Q: What surface of the target does the binder cover?

A: Mostly exposed strands and their neighboring loops, on a secreted protein from Halobacteria, or possibly one domain of it. A strand of the 90-residue minibinder pairs with a target strand through backbone hydrogen bonds. All structures and effects on binding here are computed predictions, not laboratory measurements.

Q: The target sequence is: MERRDVLGTACSFVVAAVADCLSDQDEIGMSDSVPTEITNWEATRDLAQDAVPASDEPPRITVDGDSTVVVEGYIIYPSGNCDELVISPDRTEYDPEDGSLSVWVGYIRDQEPGEDCSIPESSTPYQVRVSFDDGVPDTVTALEYGSHGEREATKP

The starting binder is: PPPHPEMLVENPKGNEVLNMQVDRPVSMATLRRLFNEALSRVGGMSLDDFSGFEFNFPDDEEEEFEGVTPEGYRIRVRRYKRPYRFRRAQ

A model of the two together, with the target as the first chain:
């Protein structure tokens, strides 16, 4: 009976003489690298209001699994029909050279001439999920532009 | 920019509750899995809950498909248009 002969001998010599030494190389080879690209983007508003930060708080940035960044918040905007809530992949930017992700959620005024702003101040919880090919960015910045100003969170 | 698979879901009142974009070429099986994962987070739905909708597109055509659940949730999905690029071996 022995316990050591299996370790030292099998891997090194077998590679040199017979085999593929790469078969066991993938330990938790860690993420000194950042992702190269976003693979999916999604957003939902179907959330409980108490599941996200309050409207007077910055958005919350978390990581789900190995490779998904989650941004959550509660946005208030001045008019439900004169202001367009913008939660869009066009406002998510990833720079692989810096390993930095930026997520923007906000409103823009989209009032047509003569339009009454009949729907008053409106609000919604939101969640944006950004998934990557491998790991997560070094830096995430979440920006929220609502009725009461701009709020920012950064991770780290 | 090249077209990407997109999924939009509205609740019965017509408000958007899910907006998803897959930003790389993937197989139809992978795309179905990704869409089902997102739908499960929104009310525990899946693509199979939407009647009038068949998730099986030919490549190279841009088309929009719509479906609805019995509860009135509506889905719109655009299909791929030339989704893949060749890659050099490294």
């Amino acid at each position: 009976m022995e316990r050591r002969d299996v370790l030292g001998t099998a891997c090194s010599f077998v590679v040199a003489a017979v085999a593929d030494c790469l078969s066991d190389q993938d330990e938790i080879g860690m993420s000194d690298s950042v992702p190269t690209e976003i693979t999916n983007w999604e957003a939902t508003r179907d959330l409980a209001q108490d599941a996200v930060p309050a409207s007077d708080e910055p958005p919350r940035i978390t990581v789900d699994g190995d490779s998904t960044v989650v941004v959550e918040g509660y946005i208030i905007y001045p008019s439900g029909n004169c202001d367009e809530l913008v939660i869009s992949p066009d406002r998510t930017e990833y720079d692989p050279e810096d390993g930095s992700l930026s997520v923007w959620v906000g409103y823009i005024r989209d009032q047509e001439p003569g339009e009454d702003c009949s729907i008053p101040e409106s609000s919604t919880p939101y969640q944006v999920r950004v998934s990557f090919d491998d790991g997560v960015p070094d830096t995430v910045t979440a920006l929220e532009y609502g009725s009461h100003g701009e709020r920012e969170a950064t991770k780290p | 920019p090249p077209p990407h698979p997109e999924m939009l879901v509205e609740n019965p009142k017509g408000n958007e509750v899910l907006n998803m974009q897959v930003d790389r070429p993937v197989s139809m099986a992978t795309l179905r899995r990704l869409f089902n994962e997102a739908l499960s987070r929104v009310g525990g739905m899946s693509l199979d809950d939407f009647s009038g909708f068949e998730f099986n597109f030919p490549d190279d055509e841009e088309e929009e498909f719509e479906g609805v659940t019995p509860e009135g949730y509506r889905i719109r999905v655009r299909r791929y248009k030339r989704p893949y690029r060749f890659r050099r071996a490294q």

The first variant changes N to D at position 11 and N to S at position 19. What do those residues touch?

A: Binder N11 has no steady contact, while N19 rests on target W41 and shares a backbone hydrogen bond with A43. The variant ranks far lower, with no reliable placement on the target. Either change could be responsible, and the start remains the running best.

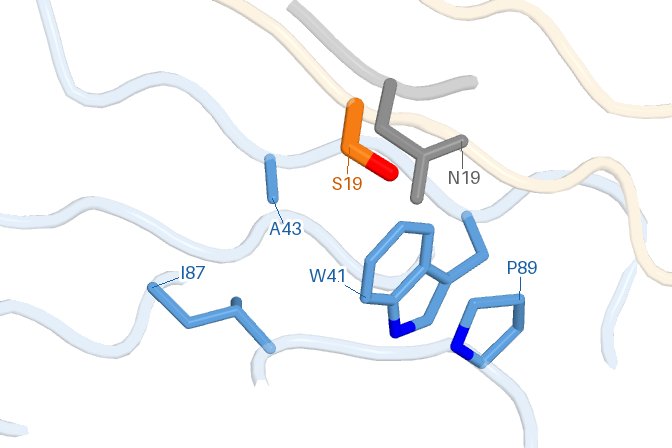
N to S at position 19 near target W41, A43 and P89, with the old side chain gray, the new one orange and target residues blue. Throughout, dashed lines are the polar contacts of just the one model drawn; the text goes by what most predictions agree on, which may be fewer bonds.

Q: What about P to D at position 58?

A: This loop proline has no lasting contact with the target. Predicted binding is stronger, and the variant becomes the running best. The binder shifts its pose, but D58 makes no steady contact either, so the contacts leave the gain unexplained.

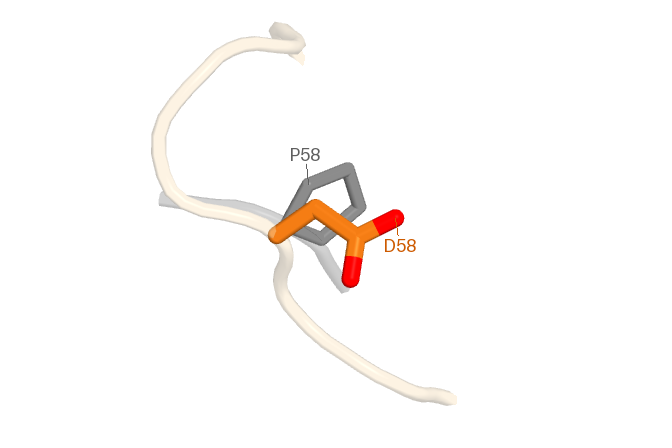
P to D at position 58, with no target residue close enough to draw.

Q: And F to M at position 86?

A: In the running best, this loop residue lies against target I38. The variant is much less likely to bind, by the model, and has no dependable pose. A flexible methionine probably cannot replace the broad, rigid ring.

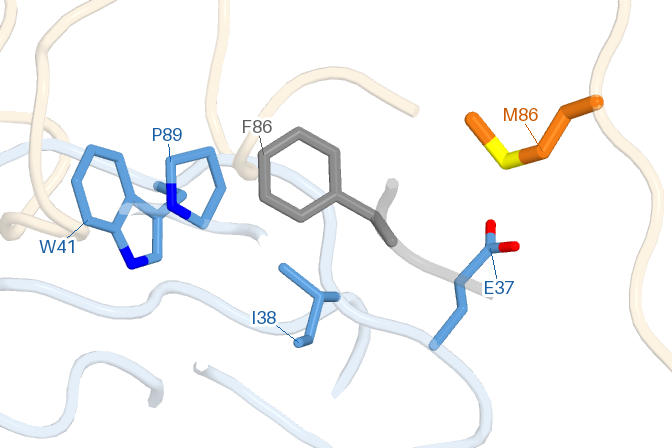
F to M at position 86, near target I38, W41 and P89.

Q: What does M to S at position 20 do?

A: M20, on the pairing strand, presses against target N40 and E42. With serine, the design ranks far lower and cannot be placed with confidence. Losing the long side chain may remove support that this version of the binder needs.

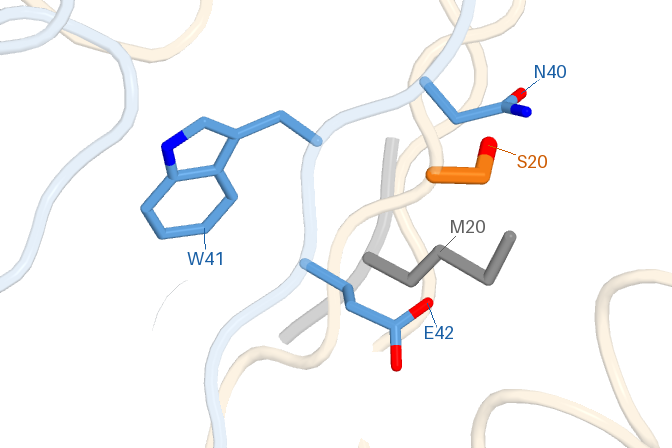
M to S at position 20, beside target N40, W41 and E42.

Q: Take R to Y at position 24, R to K at position 88 and A to R at position 89 together.

A: Binder R24 leans on target T39, R88 grazes Y94, and A89 has no steady partner. Predicted binding is much weaker, and the pose is uncertain. The three effects cannot be separated.

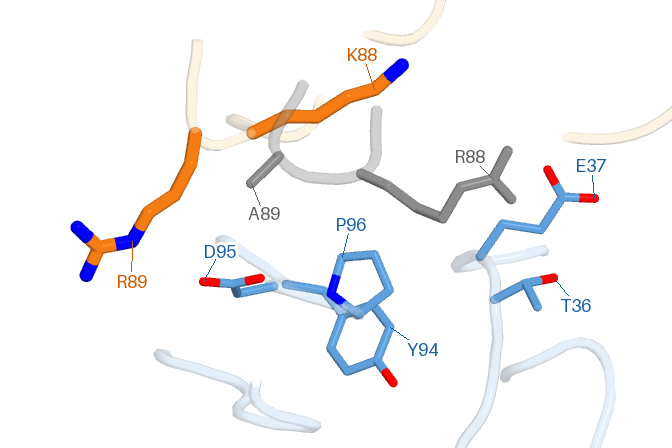
R to K at position 88 and A to R at position 89, near target Y94, D95 and P96.

Q: How about V to Q at position 22, V to R at position 42 and R to K at position 88?

A: Binder V22 brushes target T39 and N40, V42 sits against D46, and R88 just reaches Y94. This variant also ranks far lower, without a trustworthy pose. It shares K88 with the previous one, but replacing two nonpolar valines could matter as much.

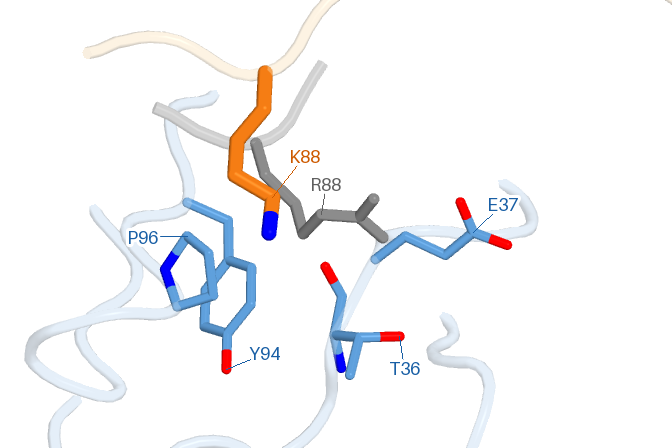
R to K at position 88, near target Y94 and P96.

Q: What happens with N to R at position 15 and D to N at position 23?

A: Binder N15 has no regular contact, while D23 touches target T39 and pairs with its backbone. The variant is more likely to bind, by the model, and both changes carry forward. N23 keeps those contacts and adds a hydrogen bond to the backbone of target I38, while R15 finds no steady partner. Binder E16 gains a salt bridge with target R45, and V17 and L18 settle against D46 and E42. Making the binder less negative may suit this acidic surface, though neither change is isolated.

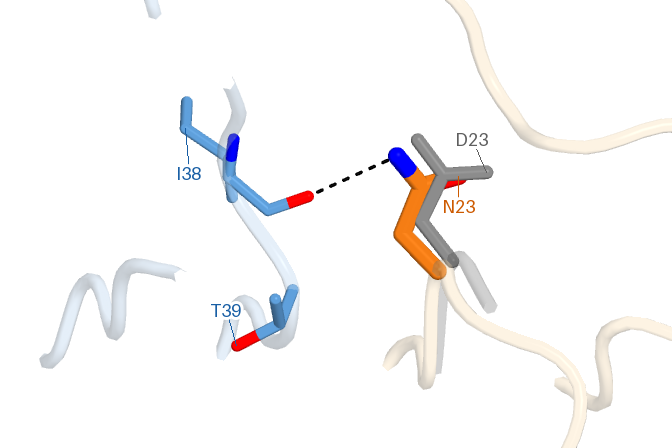
D to N at position 23, beside target I38 and T39.

Q: And Q to M at position 21?

A: Binder Q21 pairs with the backbone of target W41 and rests on P89. Methionine ranks higher and joins the running best. It keeps both contacts, although N23 loses its bond to target I38 and V42 leaves D46. A nonpolar side chain plausibly fits better beside tryptophan and proline rings.

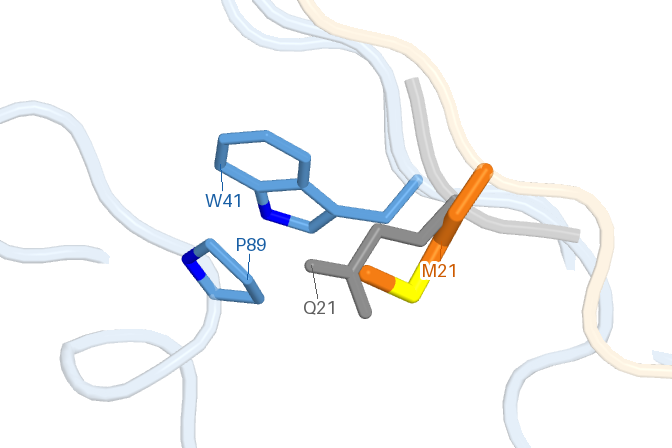
Q to M at position 21, beside target W41 and P89.

Q: What about A to G at position 89?

A: Binder A89 lightly touches target E93, Y94 and D95. Predicted binding is about the same. Glycine loses those glancing contacts, suggesting that they contribute little, and the running best keeps alanine.

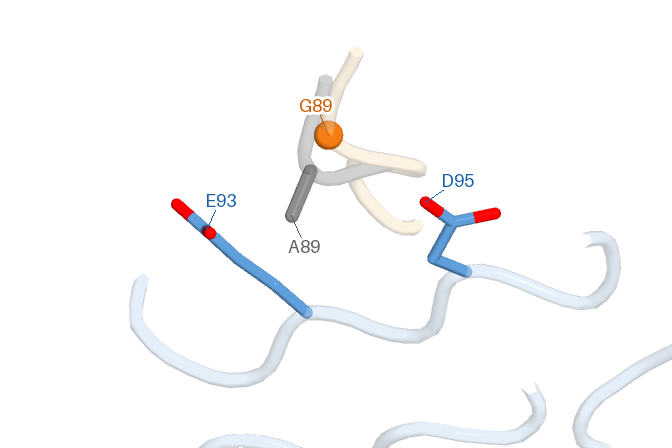
A to G at position 89, near target E93 and D95.

Q: Consider M to I at position 20 with Y to F at position 84.

A: Binder M20 lies against target E42. Y84 rests on target P89 and hydrogen-bonds to both the side chain and backbone of D90. The pair ranks far lower, with no convincing pose. Phenylalanine lacks the hydroxyl for such bonds, which is a plausible cause, but the branched isoleucine may also contribute.

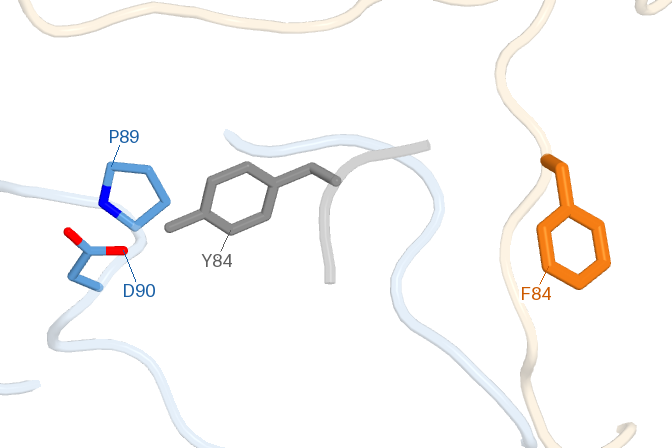
Y to F at position 84, beside target P89 and D90.

Q: How does M to S at position 20 fare on the current running best?

A: The methionine it replaces still contacts target E42. Predicted binding is again much weaker, and no reliable pose emerges. The changes adopted since the earlier attempt evidently do not make up for this one.

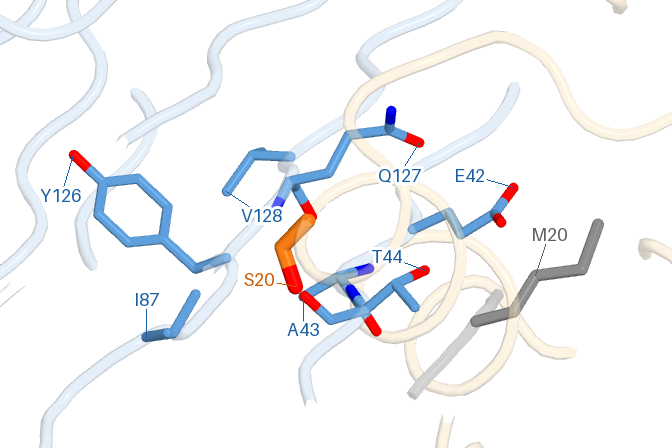
M to S at position 20, near target E42, A43 and T44.

Q: And E to L at position 16?

A: Binder E16 now only skims target R45. The variant is far less likely to bind, by the model, and its placement is uncertain. Leucine removes a negative charge near that arginine, an attraction that may matter even without close contact.

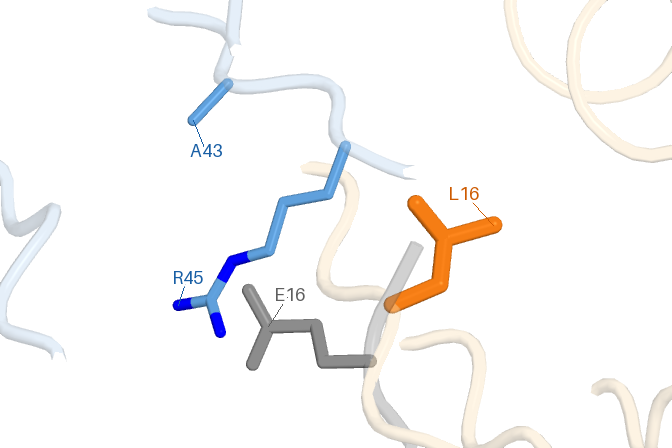
E to L at position 16, near target A43 and R45.

Q: What about A to N at position 38?

A: This alanine, on a binder helix, makes slight contact with target E42. Asparagine ranks far lower, with no settled pose. A larger polar group might crowd the site or unsettle the helix, but so faint a contact explains little.

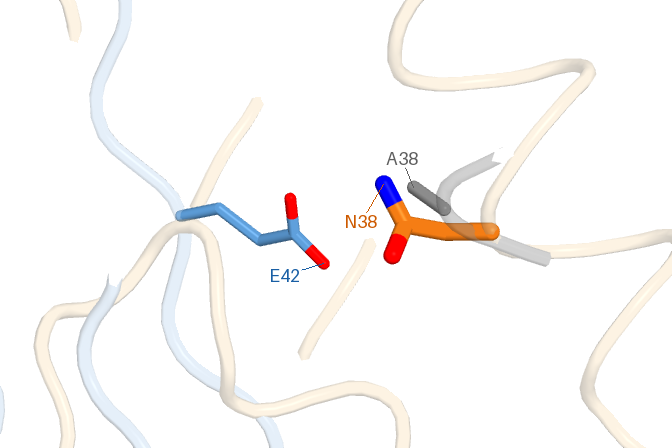
A to N at position 38, near target E42.

Q: What does R to H at position 24 do?

A: Binder R24 lies against target T39, just past the pairing strand. Predicted binding is much weaker, and the pose is unreliable. Histidine is shorter and mostly neutral, so arginine's reach or charge may matter. That would also fit the earlier variant containing tyrosine here.

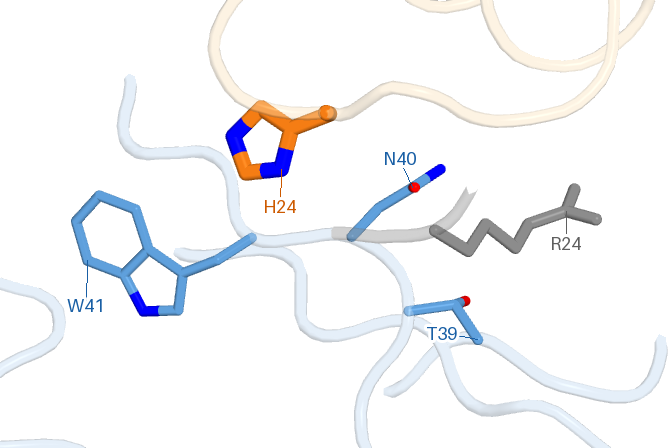
R to H at position 24, near target T39, N40 and W41.

Q: And E to Y at position 16?

A: The starting point is the same light touch between binder E16 and target R45. Tyrosine ranks far lower, with no dependable placement. Like leucine it is uncharged, which supports the inference that the acid matters.

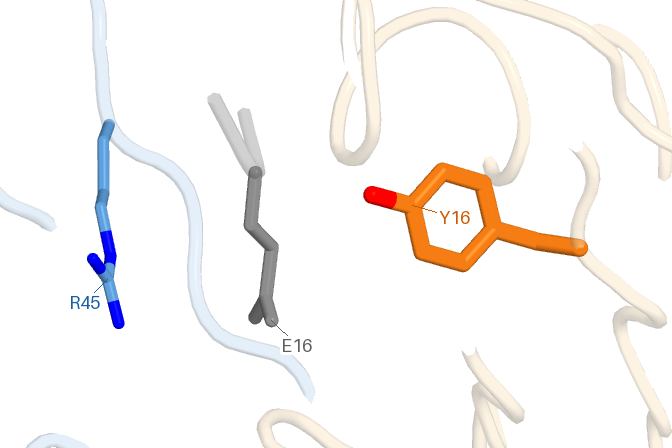
E to Y at position 16, near target R45.

Q: Combine P to Y at position 5, N to S at position 19 and M to S at position 20.

A: Binder P5 has no steady contact, N19 rests on target W41 and pairs with A43, and M20 meets E42. The variant is more likely to bind, by the model, and all three changes enter the running best. Y5 makes no steady contact. S19 keeps the backbone bond to A43 but leaves W41, and S20 only grazes W41 and E42. Binder V17 also loses contact with target D46, and R87 loses a salt bridge with E93.

The contacts do not explain the gain. Each serine appeared earlier in much lower-ranking variants, so its effect seems to depend on the other changes present.

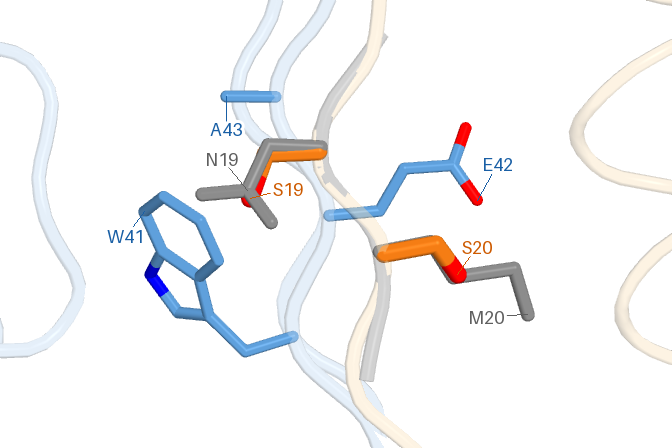
N to S at position 19 and M to S at position 20, beside target W41, E42 and A43.

Q: What about V to H at position 17, R to Q at position 41 and A to T at position 89?

A: Binder V17 pairs with the backbone of target R45. R41 forms a salt bridge with target E42 while lying against the like-charged R129, and A89 rests on E93. The variant ranks about the same, so the running best stands. H17 keeps the pairing and adds a hydrogen bond to target D46, and T89 adds one to S100. Q41 gives up the salt bridge and hardly reaches R129. Gains and losses may cancel.

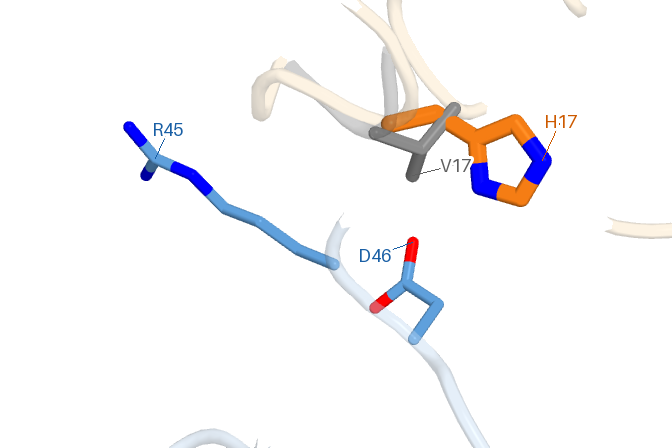
V to H at position 17, beside target R45 and D46.

Q: Which design is best overall?

A: The one with Y5, R15, S19, S20, M21, N23 and D58. It ranks far higher than the start, and its predicted interface is confident.

Its sequence is: PPPHYEMLVENPKGREVLSSMVNRPVSMATLRRLFNEALSRVGGMSLDDFSGFEFNFDDDEEEEFEGVTPEGYRIRVRRYKRPYRFRRAQ

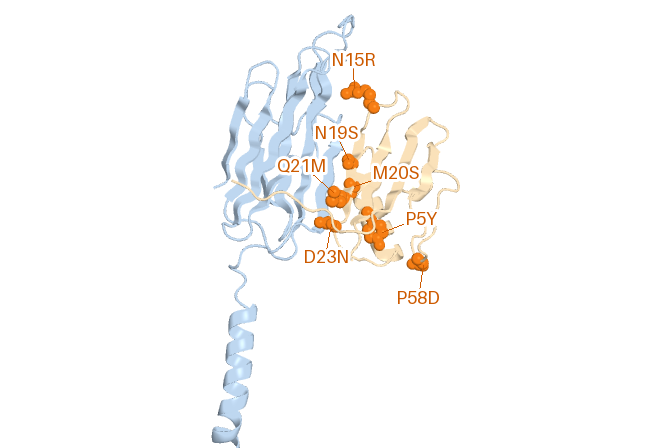
The final complex, with the target pale blue, the binder pale orange and side chains that differ from the start as orange spheres.

Q: What does this target want from a binder?

A: The predictions favor backbone pairing from binder positions 17, 19, 21 and 23 to target R45, A43, W41 and T39. Along that stretch, they favor nonpolar M21 against target W41 and P89, acidic E16 by R45, and R24 against T39. R15, which ends up in a salt bridge with target D46, and neutral N23 are favored as a pair.

A second patch uses binder F86 against target I38, W41, P89 and T92, and Y84 with its hydrogen bonds to D90. Binder R87 pairs with the backbone of target Y94, and R88 forms a salt bridge with D95. Position 89 tolerates small residues.

The predictions argue against losing the ring at binder position 86, the acid at 16 or the arginine at 24, and against asparagine at 38. Serines at 19 and 20 are favored only together and alongside Y5, so they should not be assumed to help separately.